# Fitting a minibinder to a YCII-related protein

How can a small protein grip a mostly helical surface where oily, charged and very small residues sit side by side? It must cover nonpolar atoms without crowding them or leaving polar groups unpaired. Here a 94-residue minibinder faces that problem on a YCII-related domain-containing protein from Pseudomonadota.

Target: MKYMLAIFEDEANYPGGEDGEAWRAVLGKHMAFGGALAQAGVEFSGAGLHLSHSATTVRTAADGSQAVHDGPYAETKELLGGFYVIEVASLDEAIAWAKQVPHGAHGAVEVRPVLGMPG

Starting binder: HRRSTAEIFEELFEWIFDEIDKAKDPEEFIEVFEEALERFLEHTDNEAQQRYFIQSVKFLFNLFKDREEDEEFKDILEDRYEKLIRRVLRRLER

The two are predicted to dock like this:
């Protein structure tokens, strides 16, 4: 079964943004995490995202009208920073991997089963 | 004592970050990635780890290439990187 590991982080963890040492360090840890998945034979995919100032939000109103706004949809302390999709036997295994996902001082990993596509 | 695969991933990744800012021309730029690939591939014969590391190096290459403002420089980098990867993949085939 496939699970998404959605990574939410406080961008205050990354002084200097994408030019900073903290961001470079967490990228290296994510590469090592992917290496651990590969070594364990876990099928996976994923992507890191640019910081949230690069986001654009398209919002559709009930009447069908659309608005485009700069910035992320959620204006929360912890913002979507990336994700993995992993294929494991159980939710318990997905949680065990989620606990190993690198993060800065503050963050969360949401574990959610991926819908199967109709065959 | 031996370094784990995770430790060498982190070491080589940090090394690339440190060295790439020193590269002054396309040859020096590509040499950073060539050195990292060589050192990792000497560390393990595990095909899944090798394939993942090659993908990780491609990600880093694009990250640093896209920081370059000079389109001619970027074109040269893409050409040389493609040649580097072809050479590496031929070595893995034996």
């Amino acid at each position: 079964m496939k699970y998404m590991l959605a990574i939410f982080e406080d961008e205050a963890n990354y002084p200097g943004g994408e030019d900073g040492e903290a961001w470079r360090a967490v990228l290296g840890k994510h590469m090592a995490f992917g290496g651990a998945l590969a070594q364990a034979g876990v099928e996976f995919s994923g992507a890191g995202l640019h910081l949230s100032h690069s986001a654009t939000t398209v919002r559709t109103a009930a009447d069908g009208s659309q608005a485009v706004h700069d910035g992320p949809y959620a204006e929360t302390k912890e913002l979507l920073g990336g994700f993995y999709v992993i294929e494991v036997a159980s939710l318990d295994e997905a949680i065990a991997w989620a606990k190993q996902v690198p993060h800065g001082a503050h963050g969360a990993v949401e574990v959610r089963p991926v819908l199967g596509m109709p065959g | 004592h031996r370094r784990s695969t995770a430790e060498i991933f982190e070491e080589l990744f940090e090394w690339i970050f440190d060295e790439i800012d020193k590269a002054k021309d396309p040859e020096e730029f590509i040499e950073v990635f060539e050195e990292a690939l060589e050192r990792f591939l000497e560390h393990t014969d595990n095909e899944a780890q090798q394939r993942y590391f090659i993908q990780s190096v491609k990600f880093l290459f694009n990250l640093f290439k896209d920081r370059e403002e000079d389109e001619e420089f970027k074109d040269i980098l893409e050409d040389r990187y493609e040649k580097l990867i072809r050479r590496v993949l031929r070595r893995l085939e034996r």

All structures and outcomes here come from computation, not from an assay. Each step is compared with the reference, the best design so far, and replacements are always in the binder.

## Step 1: D66R

Q: Imagine a binder differing from the reference only by D66R. How would its predicted affinity compare?

A: It is comparable, so the start remains the reference. The charge in helix 3 reverses, but neither version docks reliably enough to interpret contacts.

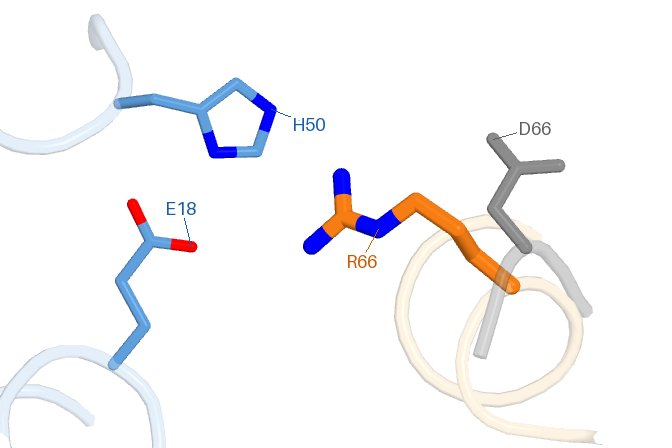
D66R with target E18 and H50, showing the old side chain in gray, the new in orange and target residues in blue. These views use one predicted model apiece and draw its polar contacts as dashes; the text goes by what most predictions agree on, which may be fewer bonds.

## Step 2: Y52K

Q: Does Y52K weaken or strengthen the modelled association?

A: It does neither and is dropped. Trading an aromatic ring in helix 3 for a flexible cation leaves the binder's placement uncertain.

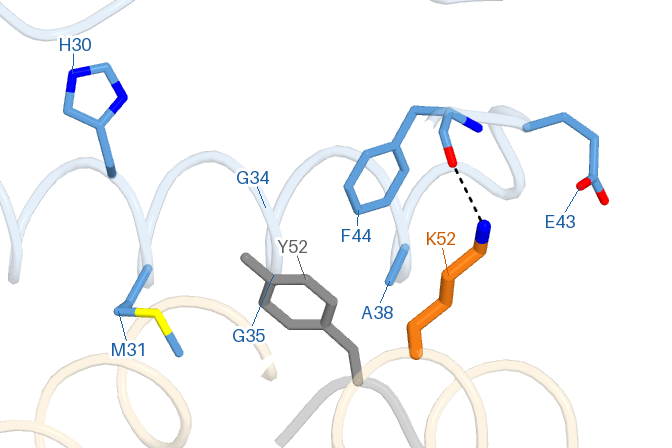
Y52K with target M31, G34, G35 and F44.

## Step 3: F13M and L63V

Q: If you try F13M with L63V, what prediction would you anticipate?

A: A decline, so both are discarded. Helix 1 loses a ring and helix 3 some nonpolar bulk, but no dependable contacts explain the result.

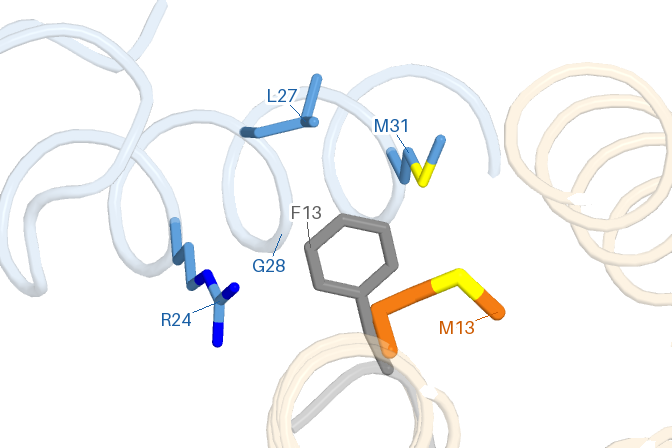
F13M with target R24, L27, G28 and M31.

## Step 4: F13M and D21E

Q: With only F13M and D21E changed, how would computed affinity compare?

A: It is roughly unchanged, and neither is kept. Docking remains uncertain. Since F13M recurs here, L63V may explain the previous decline, unless the longer acid at 21 offsets a cost of methionine.

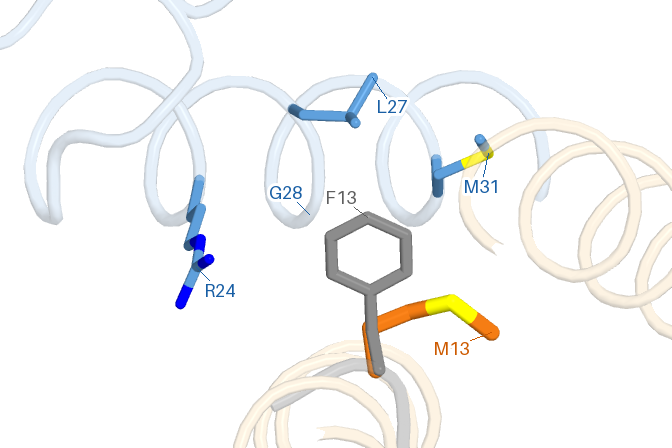
F13M with target R24, L27, G28 and M31.

## Step 5: S56D

Q: Is S56D predicted to weaken or strengthen association?

A: Neither, and the reference stays. Replacing a hydroxyl with a carboxylate in helix 3 still yields no settled binding arrangement.

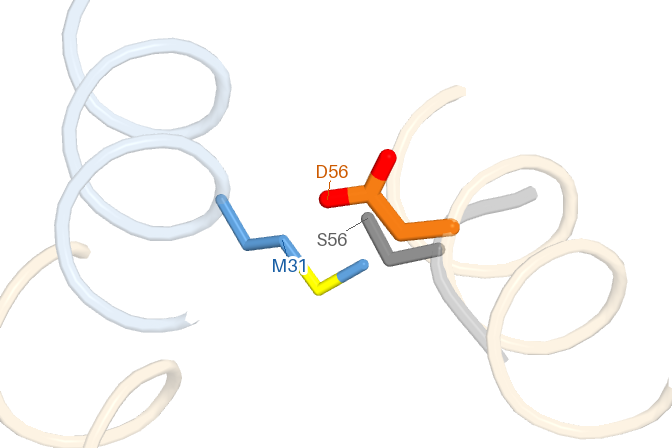
S56D with target M31.

## Step 6: E14L

Q: What would you anticipate for modelled binding with E14L?

A: Essentially no change, so glutamate stays. Leucine makes helix 1 oilier without resolving where the binder sits.

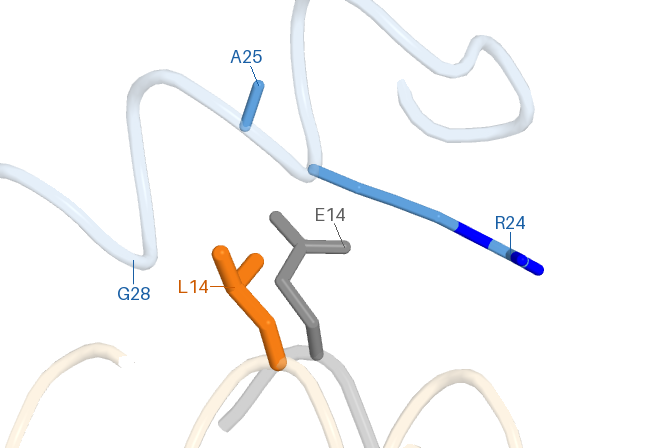
E14L with target R24, A25 and G28.

## Step 7: T44N and Y52H

Q: Imagine making T44N and Y52H together. How would predicted affinity compare?

A: It is higher, and both enter the reference. The binder now docks in a defined way. Its H52 hydrogen-bonds to the backbone of target M31 and G35 and lies against G34, G35 and F44. Glycines leave backbone accessible, which plausibly suits a compact polar ring, whereas lysine brings no gain in step 2. Binder N44, in a loop, makes no consistent target contact, but an indirect contribution cannot be excluded.

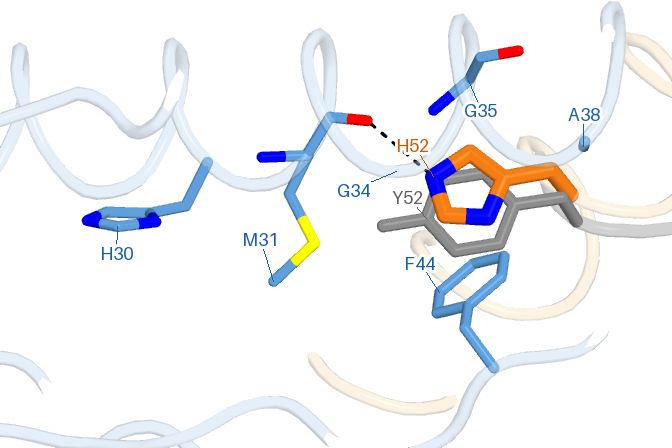
Y52H with target M31, G34, G35 and F44.

## Step 8: Q49V

Q: Does Q49V weaken or strengthen the computed association?

A: It strengthens it greatly and is carried forward. Glutamine in helix 3 touches and hydrogen-bonds to target Q39; valine gives up that bond and nestles against both A38 and Q39. Binder T5 now bonds to Q39 and meets G35, and binder A6 reaches target A32, although binder F13 leaves G28. The short nonpolar branch probably lets both helices seat better while Q39 still has a polar partner.

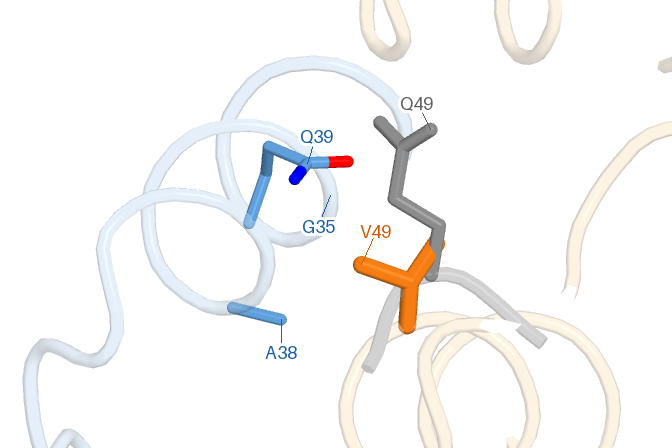
Q49V with target G35, A38 and Q39.

## Step 9: E10G and F13Y

Q: If you try E10G with F13Y, what prediction would you expect?

A: A decline, so neither is kept. In helix 1, glycine nearly loses glutamate's contact with target A32. Tyrosine retains target M31, adds R24, L27 and G28, and hydrogen-bonds to R24's backbone. R24 exchanges its salt bridge with binder D21 for bridges with E14 and D18, while binder F9 leaves A32 and H52 stops resting on G35. Those losses, or glycine's poor helix propensity, may outweigh the added contacts.

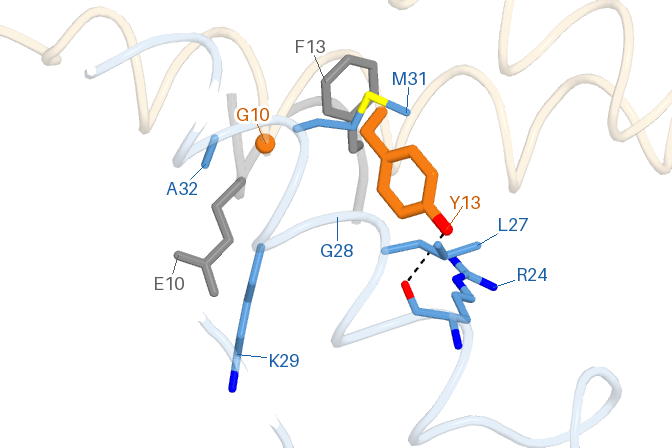
F13Y and E10G with target R24, L27, G28, M31 and A32.

## Step 10: V49A

Q: Suppose only V49A separates a binder from the reference. How would modelled affinity compare?

A: It is lower, and valine stays. Alanine only grazes target A38 and Q39, suggesting that valine's extra methyl groups fill useful space. Binder N44 and N46 pick up Q39, but binder D21 and F64 lose target R24.

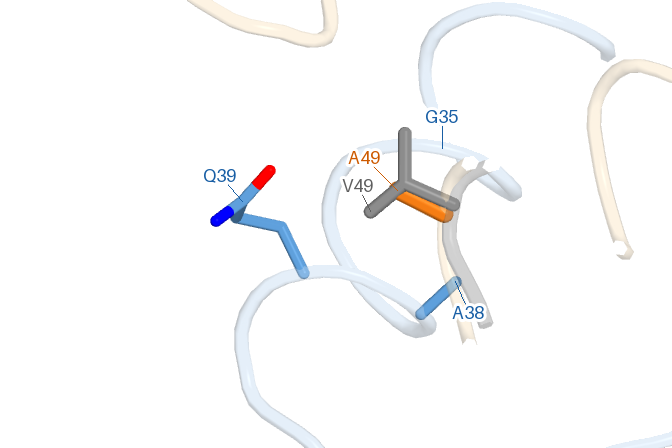
V49A with target G35, A38 and Q39.

## Step 11: T5S and D21W

Q: Do T5S and D21W weaken or strengthen predicted association?

A: They weaken it and are dropped. Serine loses threonine's hydrogen bond to target Q39 and its contact with G35. Tryptophan merely brushes target R24, where aspartate forms a salt bridge. Both ends of helix 1 lose a polar attachment, so either replacement could be responsible.

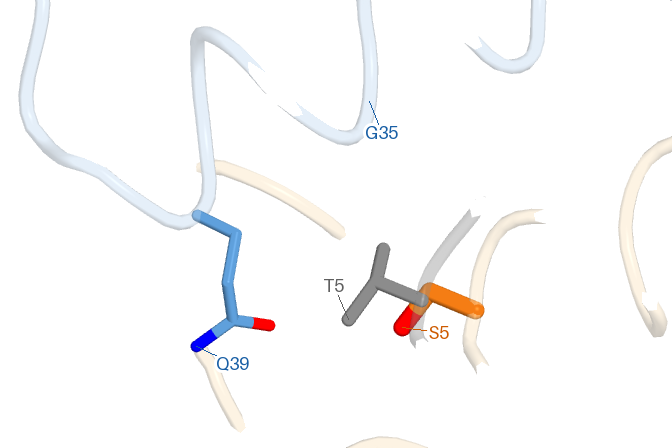
T5S with target G35 and Q39.

## Step 12: A6L and S56F

Q: What computed outcome would you anticipate from A6L with S56F?

A: A large decline, leaving the reference in place. Binder position 6 still meets target A32, and position 56 still meets M31, so the added bulk finds no new partners. Binder F13 shifts from M31 toward target R24, L27 and G28, binder L60 loses M31, and D21's salt bridge breaks. One or both larger side chains may wedge the surfaces out of alignment.

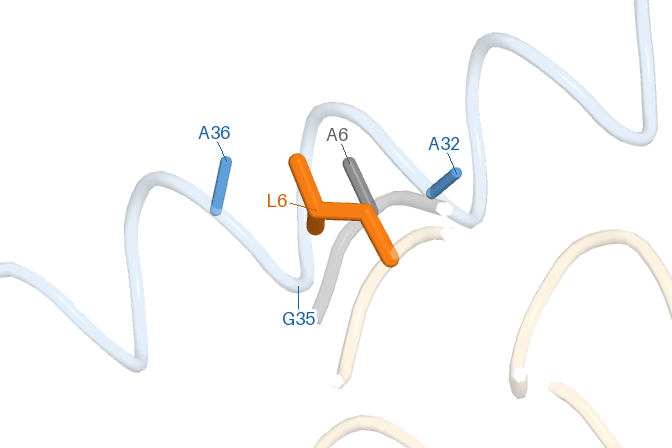
A6L with target A32, G35 and A36.

## Step 13: I54V and R67K

Q: Picture the reference with I54V and R67K. How would predicted affinity compare?

A: It is comparable, and neither is adopted. In helix 3, position 54 has no lasting target contact either way. Lysine gains a salt bridge with target D19 but, like arginine, sits near the positive target R24. Such a bridge may earn little when water competes for its charges.

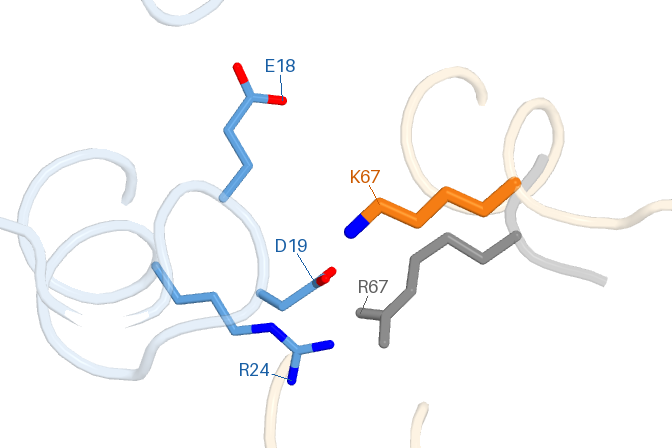
R67K with target E18, D19 and R24.

## Step 14: F9I

Q: Does F9I weaken or strengthen the modelled association?

A: It strengthens it and joins the reference. Phenylalanine touches target M31, A32 and G35; isoleucine keeps M31 and A32. Binder E10 gains a salt bridge with target K29, while binder F13 reaches G28 and H52 settles against M31. Binder T5 and L60 lose G35 and M31, respectively. A smaller hydrophobic group seems to let helix 1 fit this shallow surface better.

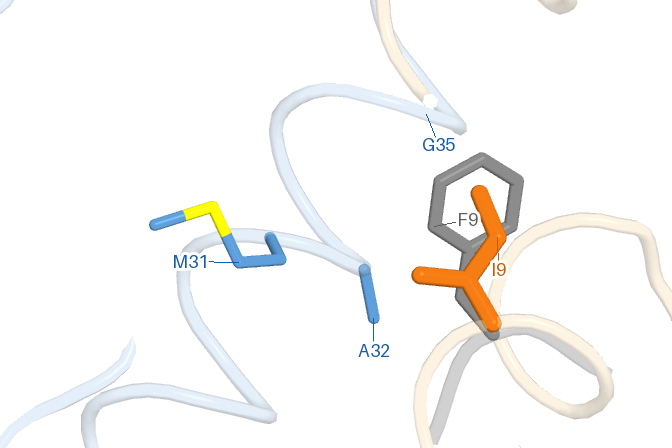
F9I with target M31, A32 and G35.

## Step 15: E10V and H52K

Q: If you try E10V with H52K, what prediction would you anticipate?

A: A steep decline, and both are rejected. The binder no longer docks reliably, so its new contacts are unknown. Valine cannot reproduce the salt bridge to target K29, and lysine probably cannot mimic histidine's flat fit and backbone bonds around M31 and G35. Their separate costs are unresolved.

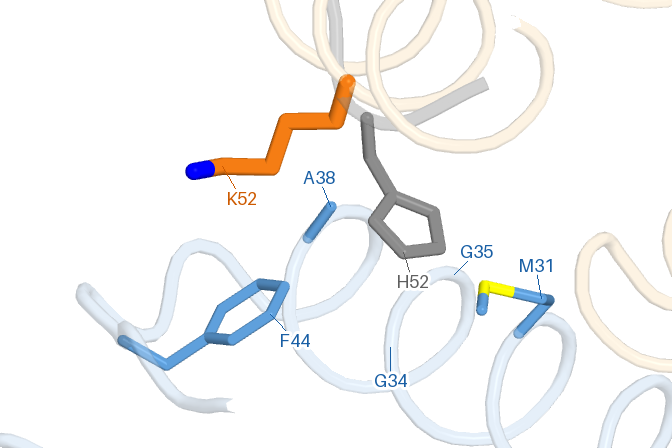
H52K, overlaid on the earlier design's pose, with target M31, G34, G35 and F44.

## Step 16: T5S and F17E

Q: Imagine changing only T5S and F17E. How would computed affinity compare?

A: It is lower, and the reference stands. This time serine preserves the hydrogen bond to target Q39. Glutamate still touches target R24 and forms a salt bridge with it, but loses phenylalanine's contact with L27. Binder D21 and F64 lose R24, and binder L63 leaves target W23. The pair apparently swaps one bridge for another while sacrificing nonpolar cover.

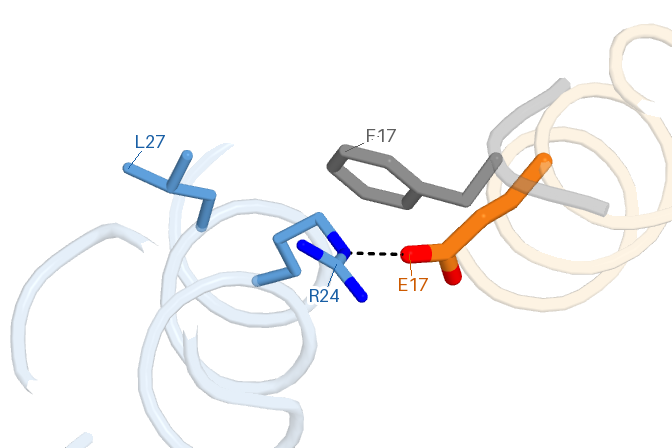
F17E with target R24 and L27.

## Step 17: I9T and E10D

Q: Do I9T and E10D weaken or strengthen predicted association?

A: They weaken it greatly and are discarded. Threonine still meets target M31 and A32, but brings a hydroxyl to a nonpolar patch. Aspartate only skims G28, K29 and A32, apparently too short for glutamate's bridge to K29. Binder A6, H52 and F64 also lose contacts. Either replacement, or both, may be at fault.

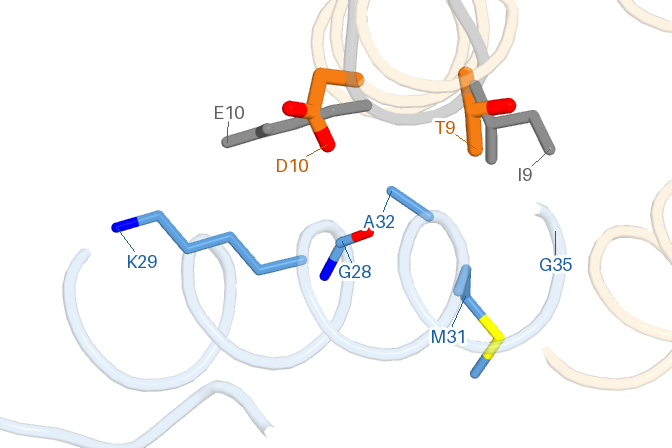
I9T and E10D with target G28, K29, M31 and A32.

## What this target wants

The best design carries F9I, T44N, Q49V and Y52H, and is predicted to bind far better than the start.

Final binder: HRRSTAEIIEELFEWIFDEIDKAKDPEEFIEVFEEALERFLEHNDNEAVQRHFIQSVKFLFNLFKDREEDEEFKDILEDRYEKLIRRVLRRLER

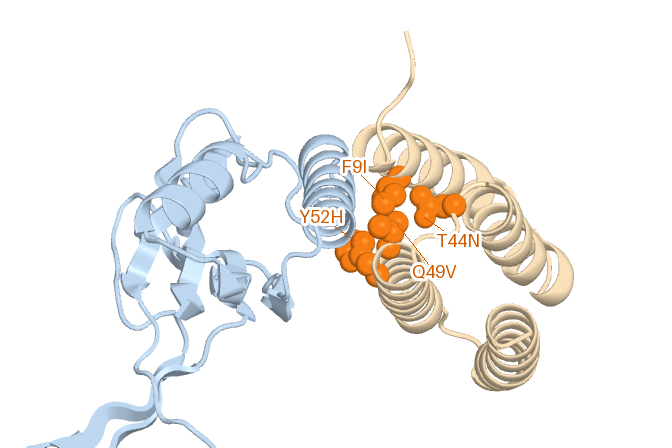
The final complex, with the target pale blue, the binder pale orange and side chains that differ from the start as orange spheres.

The predictions favor compact side chains against the target's glycine- and alanine-rich helix: nonpolar I9 on target M31 and A32, nonpolar V49 on A38 and Q39, and the hydrogen-bonding ring of H52 against exposed backbone. Binder A6 and S56 stay small, while binder F13, F17, F59, L63 and F64 cover the target from W23 to M31.

Around that core, they favor polar partners of suitable reach: binder T5 for target Q39, E10 for K29, and D21 for R24. They disfavor shrinking position 49 to alanine. On the less certain evidence of paired replacements, they also argue against added bulk at 6 and 56, polar groups at 9 and 17, lysine in place of H52, and losing the salt bridges made by E10 and D21.